Side-chain swaps in an antibody Fv against a Rheinheimera MoaD/ThiS family protein

The chemical problem at this site was a mixed surface. A helical stretch offered leucine, methionine and alanine side chains alongside an aspartate, a lysine and a glutamine, while a neighbouring strand and loops added backbone groups, hydroxyls and more charges. A binder had to cover the greasy parts without leaving the polar ones buried and unpaired. The target was a MoaD/ThiS family protein from Rheinheimera, possibly a single domain of it. All structures and binding outcomes here were computed, and none came from an assay.

Target sequence: MNQAPVTEVLFFASLREAMQIGNLKLTLTKPVEVKDLILMIAGQSALFAAALTERELLVAINEQLASQQSMVQPGDTIALFPPVTGG

Starting Fv: VH: EVQLQQSGPELEKPGASVKISCMASGYDFTLNDMNWVKQSNGKSLEWIGNIDPYLGEARYNQKFKDKATLTVDKSSSTAYMQLKSLTSEDSAVYYCARFLFVIEEDDQGDYWGQGTSVTVSS VL: DIVMTQSPATLSVTPGDRVSLSCRASQSISIMLHWYQQKSHESPRLLIKYAYGSVIPSRFSGSGSGSDFTLSINSVEPEDVGVYYCQNDFQLTTTFGSGTKLEIK

Structure prediction before any mutation:
């Protein structure tokens, strides 16, 4: 609890609707790649797994565009969103 | 405080069915899948399946797909597992469990029920 | 199915020893591996999540990625007696290892 800062993951656009929640808060004890963070979240429920694996996702870390291979530090804010599709 | 309270021990005859309950309290029952695990001989752990309590959709380990049926009652925050066509190989302790918890809340981590012993007599 | 192989089956140690428990997956599971402790007459308890993430700051630490994972106990205490299980949850499937029994001699 008092050992690690809160890491927040935000969901936008059609991803937010599929997740049925706008954000998650979690505690990381070590840096992880974005792709592994996504796997951690997808493992929490079938709803999350479907939402996160059935579409291409773009990533921002602390409001700067990043990739799924980028490292997330404990306490970062991560935004996940689908590519613009003209919808 | 998060608690998973399971129903009591069952003694059954071969061919019967049994339904085990797992009542959740201390968190929003709909936020996390409920898992079921079989422990045989006091050591061997096997995942039976899980159920999404919001949608009521279950997923099964293929080994248990024709043995177990998972359901939920959202109004009572209770998950159920029914085991059918019991044989002596179904004698085990069965746990309900909320596995790894990613969402930050006052209660962090996993939680397991106390286990329900099922004994199938020959 | 992903098979989780744990070794050794039983480990007898002296308090204060540094020990390592091995878990090997039959295919790569990235960091989707967790470690549990089960003491006699208790339900399992999560120790390590996602290969290396300690749930409680403790003498327990995890390492590994892919298919080979290790649980380390820096200095064994008498209360550490029990069975240790690894668990994979890769792609929404879950399998457990056969367990390593830790004993104090």
């Amino acid at each position: 609890m008092n050992q690690a800062p809160v890491t927040e993951v935000l969901f936008f656009a059609s991803l937010r609707e599929a997740m049925q929640i706008g954000n998650l808060k979690l505690t990381l004890t070590k840096p992880v790649e974005v792709k592994d963070l996504i796997l951690m979240i997808a493992g929490q429920s079938a709803l999350f797994a479907a939402a996160l694996t059935e579409r291409e996702l773009l990533v921002a870390i602390n409001e700067q565009l990043a990739s799924q291979q980028s490292m997330v530090q404990p306490g970062d804010t991560i935004a996940l969103f689908p590519p613009v599709t003209g919808g | 405080e998060v608690q998973l309270q399971q129903s009591g021990p069952e003694l059954e005859k071969p061919g019967a069915s049994v339904k085990i309950s797992c009542m959740a309290s201390g968190y929003d029952f709909t936020l996390n899948d409920m898992n079921w695990v079989k422990q045989s001989n006091g050591k061997s752990l096997e995942w039976i399946g899980n159920i999404d309590p919001y949608l009521g959709e279950a997923r099964y380990n293929q080994k248990f797909k024709d043995k177990a049926t998972l359901t939920v009652d959202k109004s009572s925050s209770t998950a159920y597992m029914q085991l059918k066509s019991l044989t002596s190989e179904d004698s085990a302790v069965y746990y309900c469990a909320r596995f790894l918890f990613v969402i930050e809340e006052d209660d962090q981590g996993d939680y397991w029920g106390q286990g329900t012993s099922v004994t199938v007599s020959s | 199915d992903i098979v989780m192989t744990q070794s050794p089956a039983t480990l007898s140690v002296t308090p204060g020893d540094r020990v390592s428990l091995s878990c090997r997956a039959s295919q790569s599971i990235s960091i989707m591996l967790h470690w549990y402790q089960q003491k006699s007459h208790e339900s399992p308890r999560l120790l390590i999540k996602y290969a290396y993430g300690s749930v409680i700051p403790s003498r327990f630490s995890g390492s590994g990625s892919g298919s080979d994972f290790t649980l380390s106990i820096n200095s064994v205490e008498p209360e550490d007696v029990g069975v240790y299980y690894c668990q994979n949850d890769f792609q929404l499937t879950t399998t457990f290892g056969s367990g390593t029994k830790l004993e104090i001699k």

Numbering runs sequentially along each chain and follows no antibody scheme. Binder residues carry VH or VL, and residues without a chain label belong to the target. Each mutant was built on the baseline, meaning the best design up to that point.

In the starting model, CDR-H3 lay against the strand at L24 to L26 and reached Q44. CDR-H1 met S45 and A46, and CDR-H2 met Q20. The VL loops covered D36, L39, M40 and A49, as well as the loop residue K30.

Mutant 1. As a result of VL S30H in CDR-L1 and VL G53E in CDR-L2, predicted affinity increased. VL S30 had hydrogen-bonded to D36, and the histidine kept that bond while also resting its ring on L39. VL G53 had only grazed T29, whereas the glutamate packed against it and hydrogen-bonded to both its side chain and its backbone. Each swap added reach without giving up a contact, so either or both could have produced the gain. The pair entered the baseline.

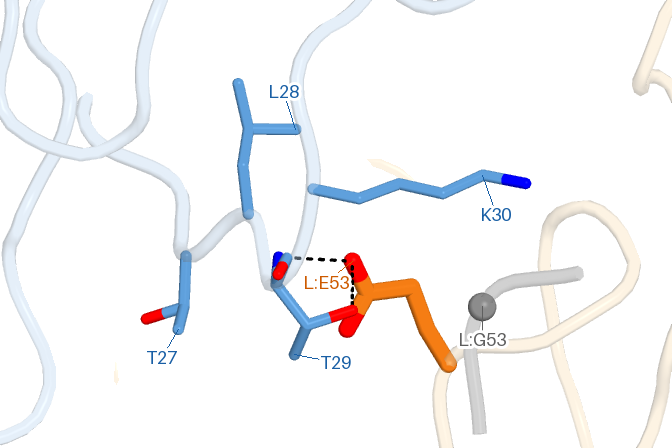
VL G53E is shown with target T27, L28, T29 and K30, with the old side chain gray, the new one orange and target residues blue, as in all close-ups. In every panel, a dashed line is a polar contact in that particular model; the text counts only contacts that most of the models share.

Mutant 2. With VL Y50N in CDR-L2, the Fv was predicted to bind less strongly. The tyrosine had lain against M40 and hydrogen-bonded to its backbone. The mutant could not be placed confidently on the target, so there were no new contacts to read. Asparagine can form hydrogen bonds, but it is much shorter and lacks the aromatic face that suits a methionine, which probably explained the loss. The tyrosine stayed.

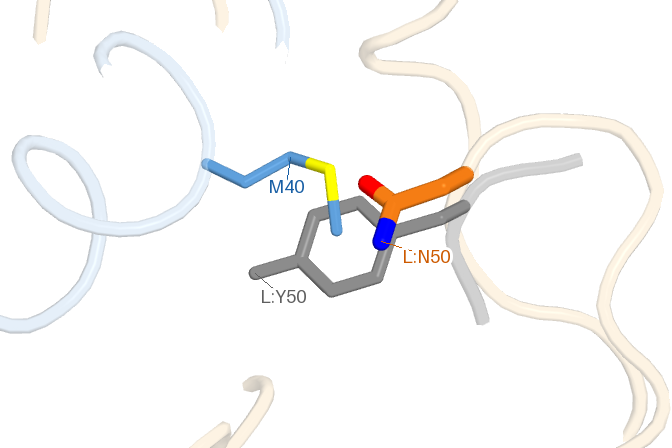
VL Y50N is shown beside target M40.

Mutant 3. For predicted binding, VH L55D in CDR-H2 was inconsequential. Neither the leucine nor the aspartate held a steady contact with the target. Trading a hydrophobic side chain for a charged one at little cost suggested that the position was fairly open to solvent in this pose. The baseline was unchanged.

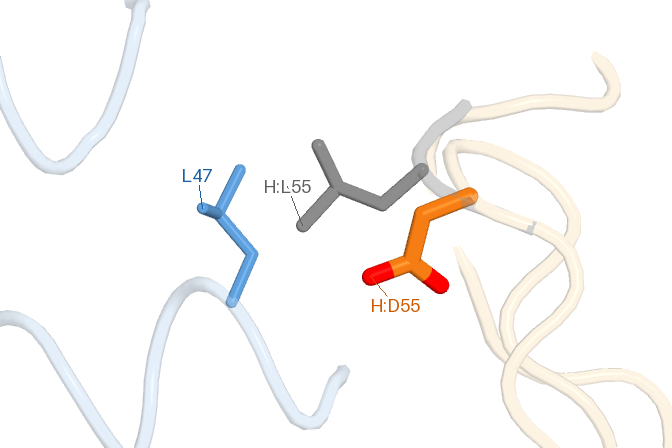
VH L55D is shown with target L47.

Mutant 4. The variant carried VL Y52F in CDR-L2 and VL F90S in CDR-L3; computed affinity decreased relative to the baseline. Phenylalanine at VL 52 packed on K30 as the tyrosine had. Serine at VL 90, however, gave up the contact that the ring had made with L39, and VH V102 also came off M40. Thinner hydrophobic cover on the helix was the likelier cause, although the missing tyrosine hydroxyl was not tested separately. Neither swap was kept.

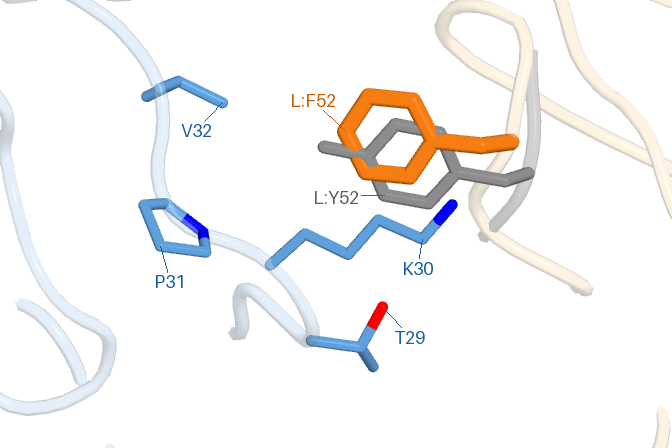
VL Y52F is shown with target T29, K30, P31 and V32.

Mutant 5. Applied to the baseline, VH V102I in CDR-H3 together with VL Y50N disfavored binding in the prediction. VH V102 had nestled among L26, M40 and Q44, bridging strand and helix, while VL Y50 also lay on M40. The double mutant gave no reliable bound model. Since VL Y50N had done this alone, the result said little about isoleucine at VH 102, except that it did not rescue the loss. Both swaps were dropped.

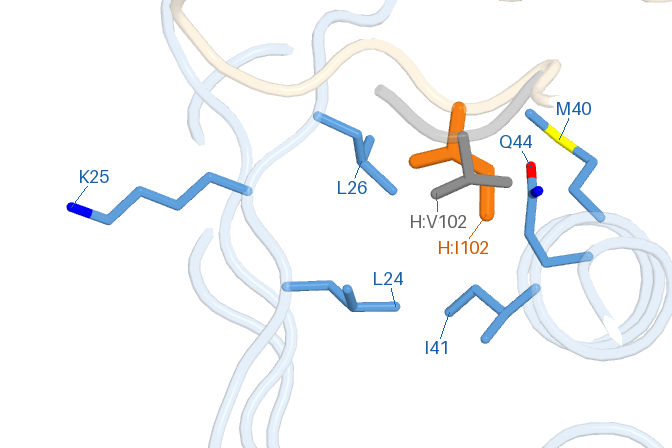
VH V102I is shown with target L24, K25, L26, M40, I41 and Q44.

Mutant 6. As a result of VL Y50R and VL Y52L, both in CDR-L2, predicted affinity fell sharply. The two tyrosines had covered M40 and K30 respectively, and without them the placement of the Fv became uncertain. Arginine brought a positive charge to a position facing methionine and close to a lysine, and leucine offered K30 no flat ring to lie along. Either could have hurt, and their shares could not be separated. The baseline stood.

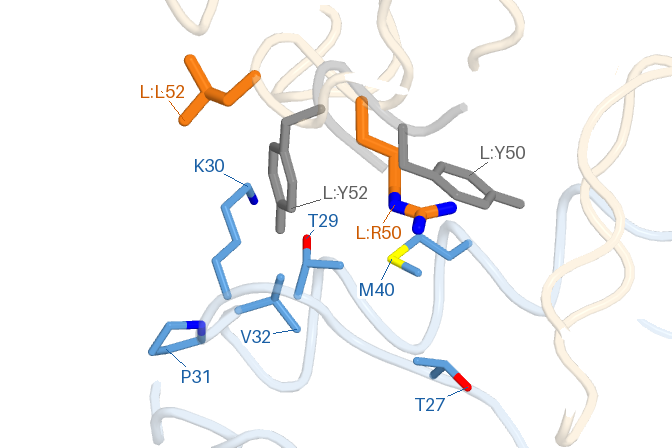
VL Y50R and VL Y52L are shown with target T27, T29, K30, P31, V32 and M40.

Mutant 7. Edited by VL H30N and VL M32Y in CDR-L1, the Fv was expected to bind far less strongly. VL H30 had bonded to D36 and touched L39, and VL M32 had packed on L39 and M40. No trustworthy pose emerged for the mutant. A flexible methionine can mould itself to a helix surface where a rigid tyrosine may clash, and asparagine offers less packing surface than histidine. These remained conjectures about a pair tested only together, and both swaps were discarded.

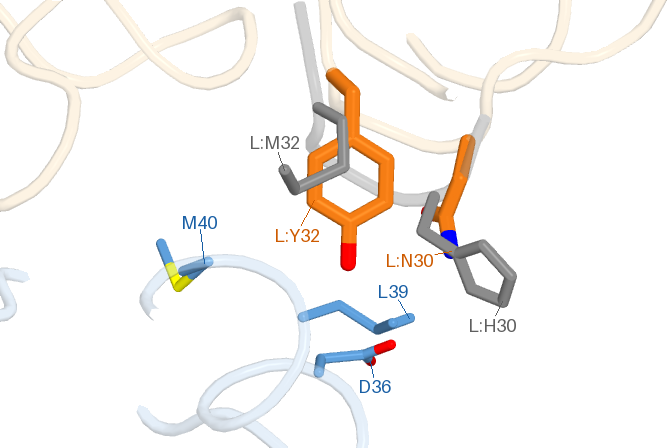
VL M32Y and VL H30N are shown with target D36, L39 and M40.

Mutant 8. For predicted binding, the combination of VH I103L in CDR-H3 and VL Y50I was harmful. VH I103 had only brushed K25, L26 and T27, whereas the leucine packed on L24. Isoleucine at VL 50 still touched M40 but could not make the tyrosine's hydrogen bond to its backbone. This fitted the earlier losses at VL 50 and suggested that hydrophobic contact alone was not enough there. The pair was not carried forward.

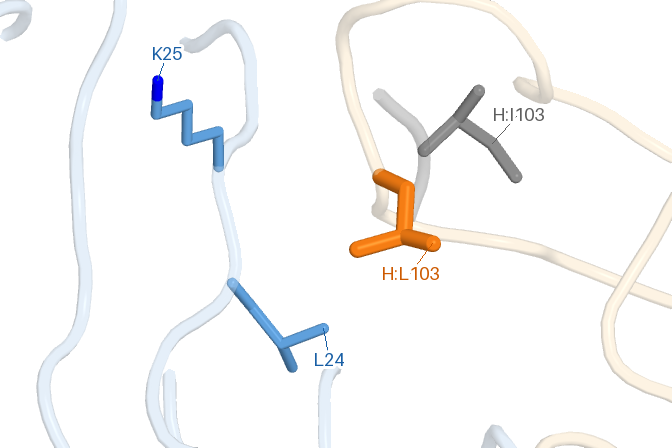
VH I103L is shown with target L24 and K25.

Mutant 9. The variant carried VH I103L alone; computed affinity increased relative to the baseline. In place of the isoleucine's glancing contacts, the leucine packed on both L24 and F48. Leucine branches one carbon farther from the backbone, which plausibly let it reach this hydrophobic patch. Elsewhere, VH E105 gained contact with K25 and VL Y52 bonded to the P31 backbone, while VH V102 lost contact with M40. The swap joined the baseline, and its benefit pointed to VL Y50I as the liability in mutant 8.

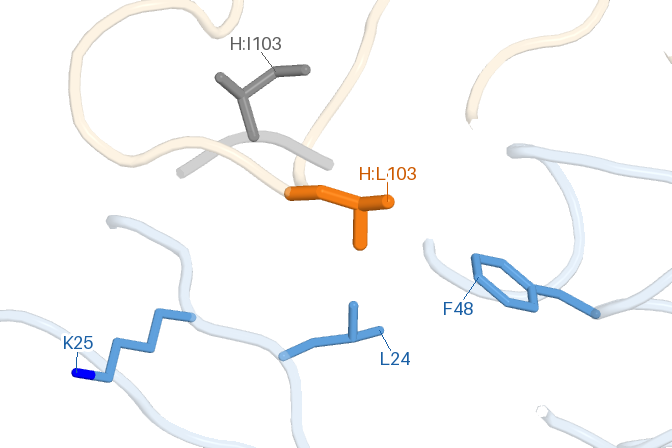
VH I103L is shown with target L24, K25 and F48.

Mutant 10. Applied to the baseline, VL H30R was binding-neutral in the prediction. The histidine, in this baseline, packed on L39. Arginine instead formed salt bridges with E33 and D36 and lay against K35, while VL Y52 lost its bond to the P31 backbone. Exposed salt bridges often yield little once the cost of shedding water is paid, and the nearby lysine may have offset them further. The histidine stayed.

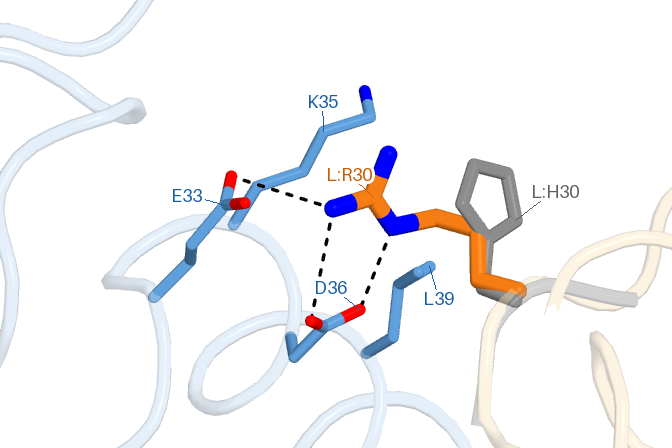
VL H30R is shown with target E33, K35, D36 and L39.

Mutant 11. As a result of VH L31W and VH N32L in CDR-H1, predicted affinity decreased. Neither original residue had held a steady target contact. The tryptophan reached I21 and F48, while the new leucine found no partner. The VH F101 backbone gained a bond to Q44, but VH L103 lost F48 and VL Y52 lost its bond to P31. The indole may have competed with VH L103 for the same patch, though the contacts did not establish the cause. Neither swap was kept.

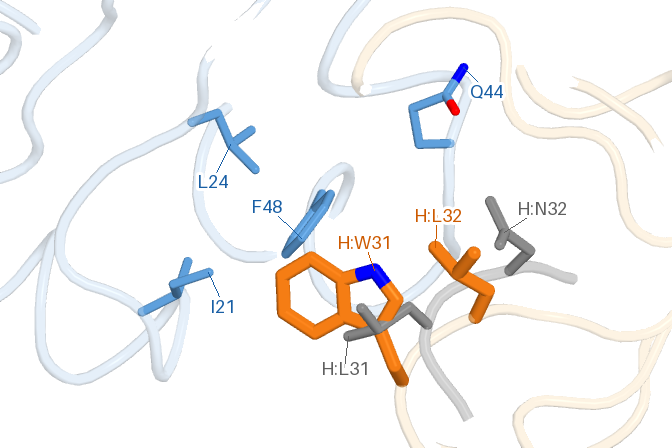
VH L31W and VH N32L are shown with target I21, L24, Q44 and F48.

Mutant 12. With VH N32F alone, the Fv was predicted to bind about as strongly as before. Like the asparagine, the phenylalanine made no lasting contact with the target. CDR-H3 traded contacts: VH E104 picked up V6 and K25, including a backbone-to-backbone bond with the latter, while VH L103 left F48 and VH E105 left K25. Tolerance of a large hydrophobe at VH 32 hinted that the tryptophan had been the problem in mutant 11. It also showed that the F48 contact could be lost without a net penalty. The baseline was unchanged.

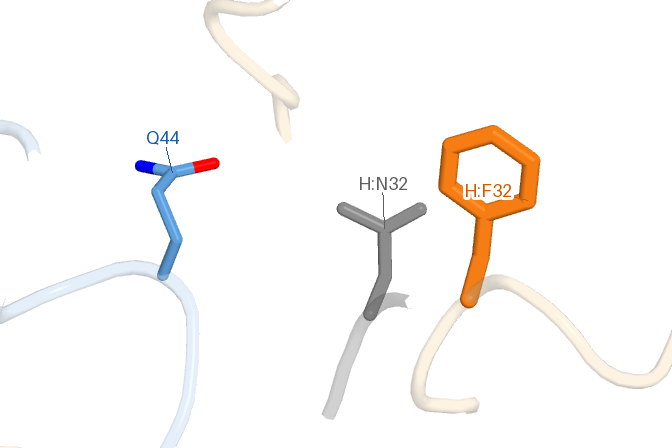
VH N32F is shown with target Q44.

Mutant 13. For predicted binding, pairing VH D33N in CDR-H1 with VH E105Y in CDR-H3 was harmful. At VH 33, both aspartate and asparagine only skimmed the region around Q44 and S45. VH E105 had packed on V6 and K25, and the tyrosine kept only V6. VL Y52 lost its bond to P31, and new contacts from VH F101 and VL Y50 to Q44, and from VL E53 to L28, did not compensate. Removing two negative charges, one beside a lysine, may have weakened electrostatic attraction. Both swaps were dropped.

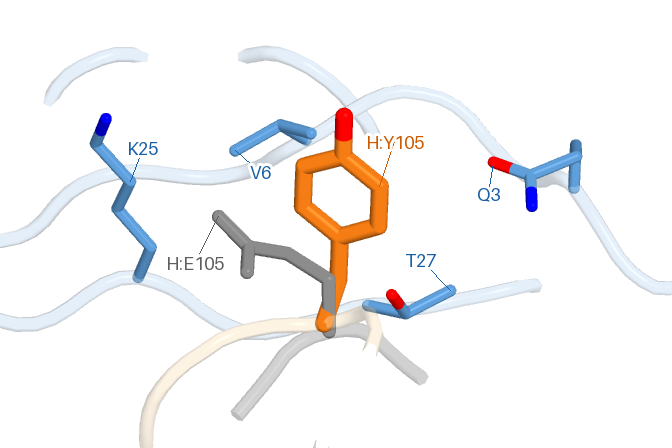
VH E105Y is shown with target Q3, V6, K25 and T27.

Mutant 14. The variant combined VL H30R with VL D89T in CDR-L3; computed affinity increased relative to the baseline. Arginine again exchanged the histidine's L39 contact for salt bridges to E33 and D36, despite the like charge of K35 nearby. VL 89 had no steady target contact as either residue. VH D33 gained a bond to the A46 backbone, the VH F101 backbone bonded to Q44, and VH V102 returned to M40. The contacts of VH L103 with F48, VH E105 with K25 and VL Y52 with P31 were lost. Because the arginine alone had been neutral on this same baseline, VL D89T appeared to make the difference, by itself or in concert with it. Removing a charge behind the interface may have helped the loops settle. Both swaps entered the baseline.

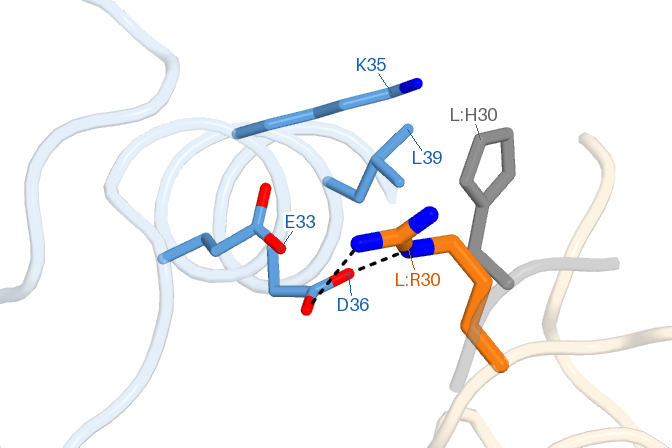
VL H30R is shown with target E33, K35, D36 and L39.

Mutant 15. Applied to the baseline, VH D52S in CDR-H2 and VL Y52D in CDR-L2 were together binding-neutral in the prediction. VH D52 had hydrogen-bonded to the L47 backbone, whereas the serine only brushed A46. Aspartate at VL 52 kept the packing on K30 and added a salt bridge to it. VH L55 gained contact with A46, but VL E53 lost both its bonds to T29. The gains and losses apparently cancelled, and the baseline stood.

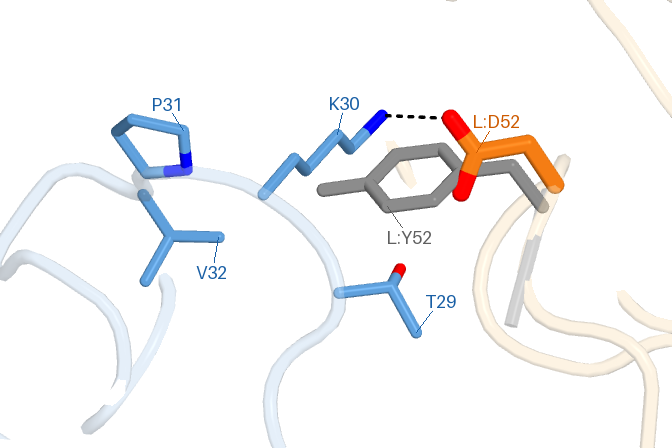
VL Y52D is shown with target T29, K30, P31 and V32.

Mutant 16. As a result of VH F99A and VH F101S in CDR-H3, predicted affinity increased. VH F99 had scarcely reached Q44, yet the smaller alanine packed on it. The serine at VH 101 lost the backbone bond to Q44 and retained only a slight contact. CDR-H1 now engaged that glutamine: VH L31 and VH D33 bonded to it through their backbones, and VH N32 packed against it. VL M32 lost a contact with D36. Removing two bulky rings seemed to let Q44 sit deeper between the loops, though neither swap could be credited alone. Both were kept.

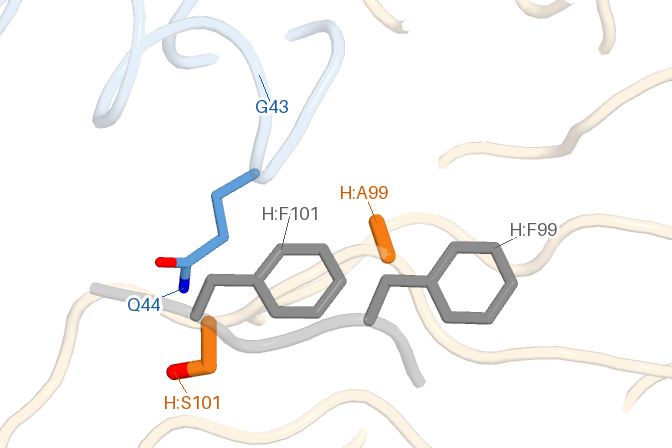
VH F99A and VH F101S are shown with target G43 and Q44.

Mutant 16 was the best design overall, with a confidently modelled interface and predicted binding far better than at the start. It carried VH F99A, F101S and I103L, and VL S30R, G53E and D89T.

Final Fv: VH: EVQLQQSGPELEKPGASVKISCMASGYDFTLNDMNWVKQSNGKSLEWIGNIDPYLGEARYNQKFKDKATLTVDKSSSTAYMQLKSLTSEDSAVYYCARALSVLEEDDQGDYWGQGTSVTVSS VL: DIVMTQSPATLSVTPGDRVSLSCRASQSIRIMLHWYQQKSHESPRLLIKYAYESVIPSRFSGSGSGSDFTLSINSVEPEDVGVYYCQNTFQLTTTFGSGTKLEIK

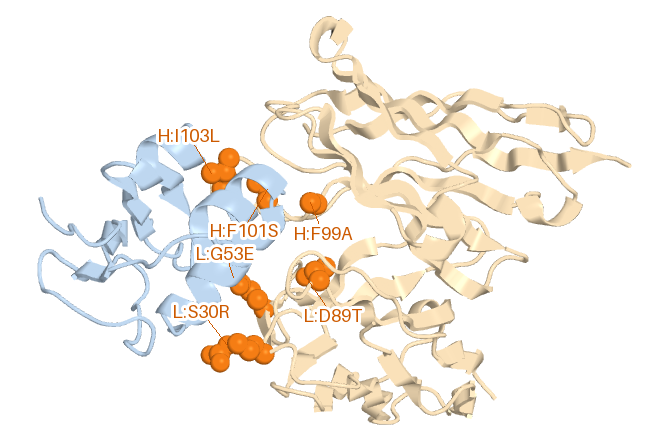
The whole final complex is shown with the target pale blue, the binder pale orange and the side chains that differ from the start as orange spheres.

For this target, the predictions favored close hydrophobic cover of L39 and M40, supplied by VL M32, VL Y50, VL F90 and VH V102. They favored leucine at VH 103 against L24, beside the backbone pairing of VH E104 with K25. Around Q44 they favored room, with small residues at VH 99 and VH 101 as a pair and backbone groups providing the hydrogen bonds. VH D33 and VH D52 bonded to the backbone at A46 and L47, and VH Y54 bonded to Q20.

At the polar rim, the favored design had glutamate at VL 53 for T29 and arginine at VL 30 for E33 and D36, the latter accompanied by a neutral threonine at VL 89. New salt bridges did not by themselves ensure a predicted gain. The clearest thing to avoid was replacing VL Y50, since every mutant that did so fared worse. On the weaker evidence of paired swaps, the predictions also argued against shrinking VL F90, placing large rings at VL 32 or VH 31, and removing the acids at VH 33 and VH 105 together.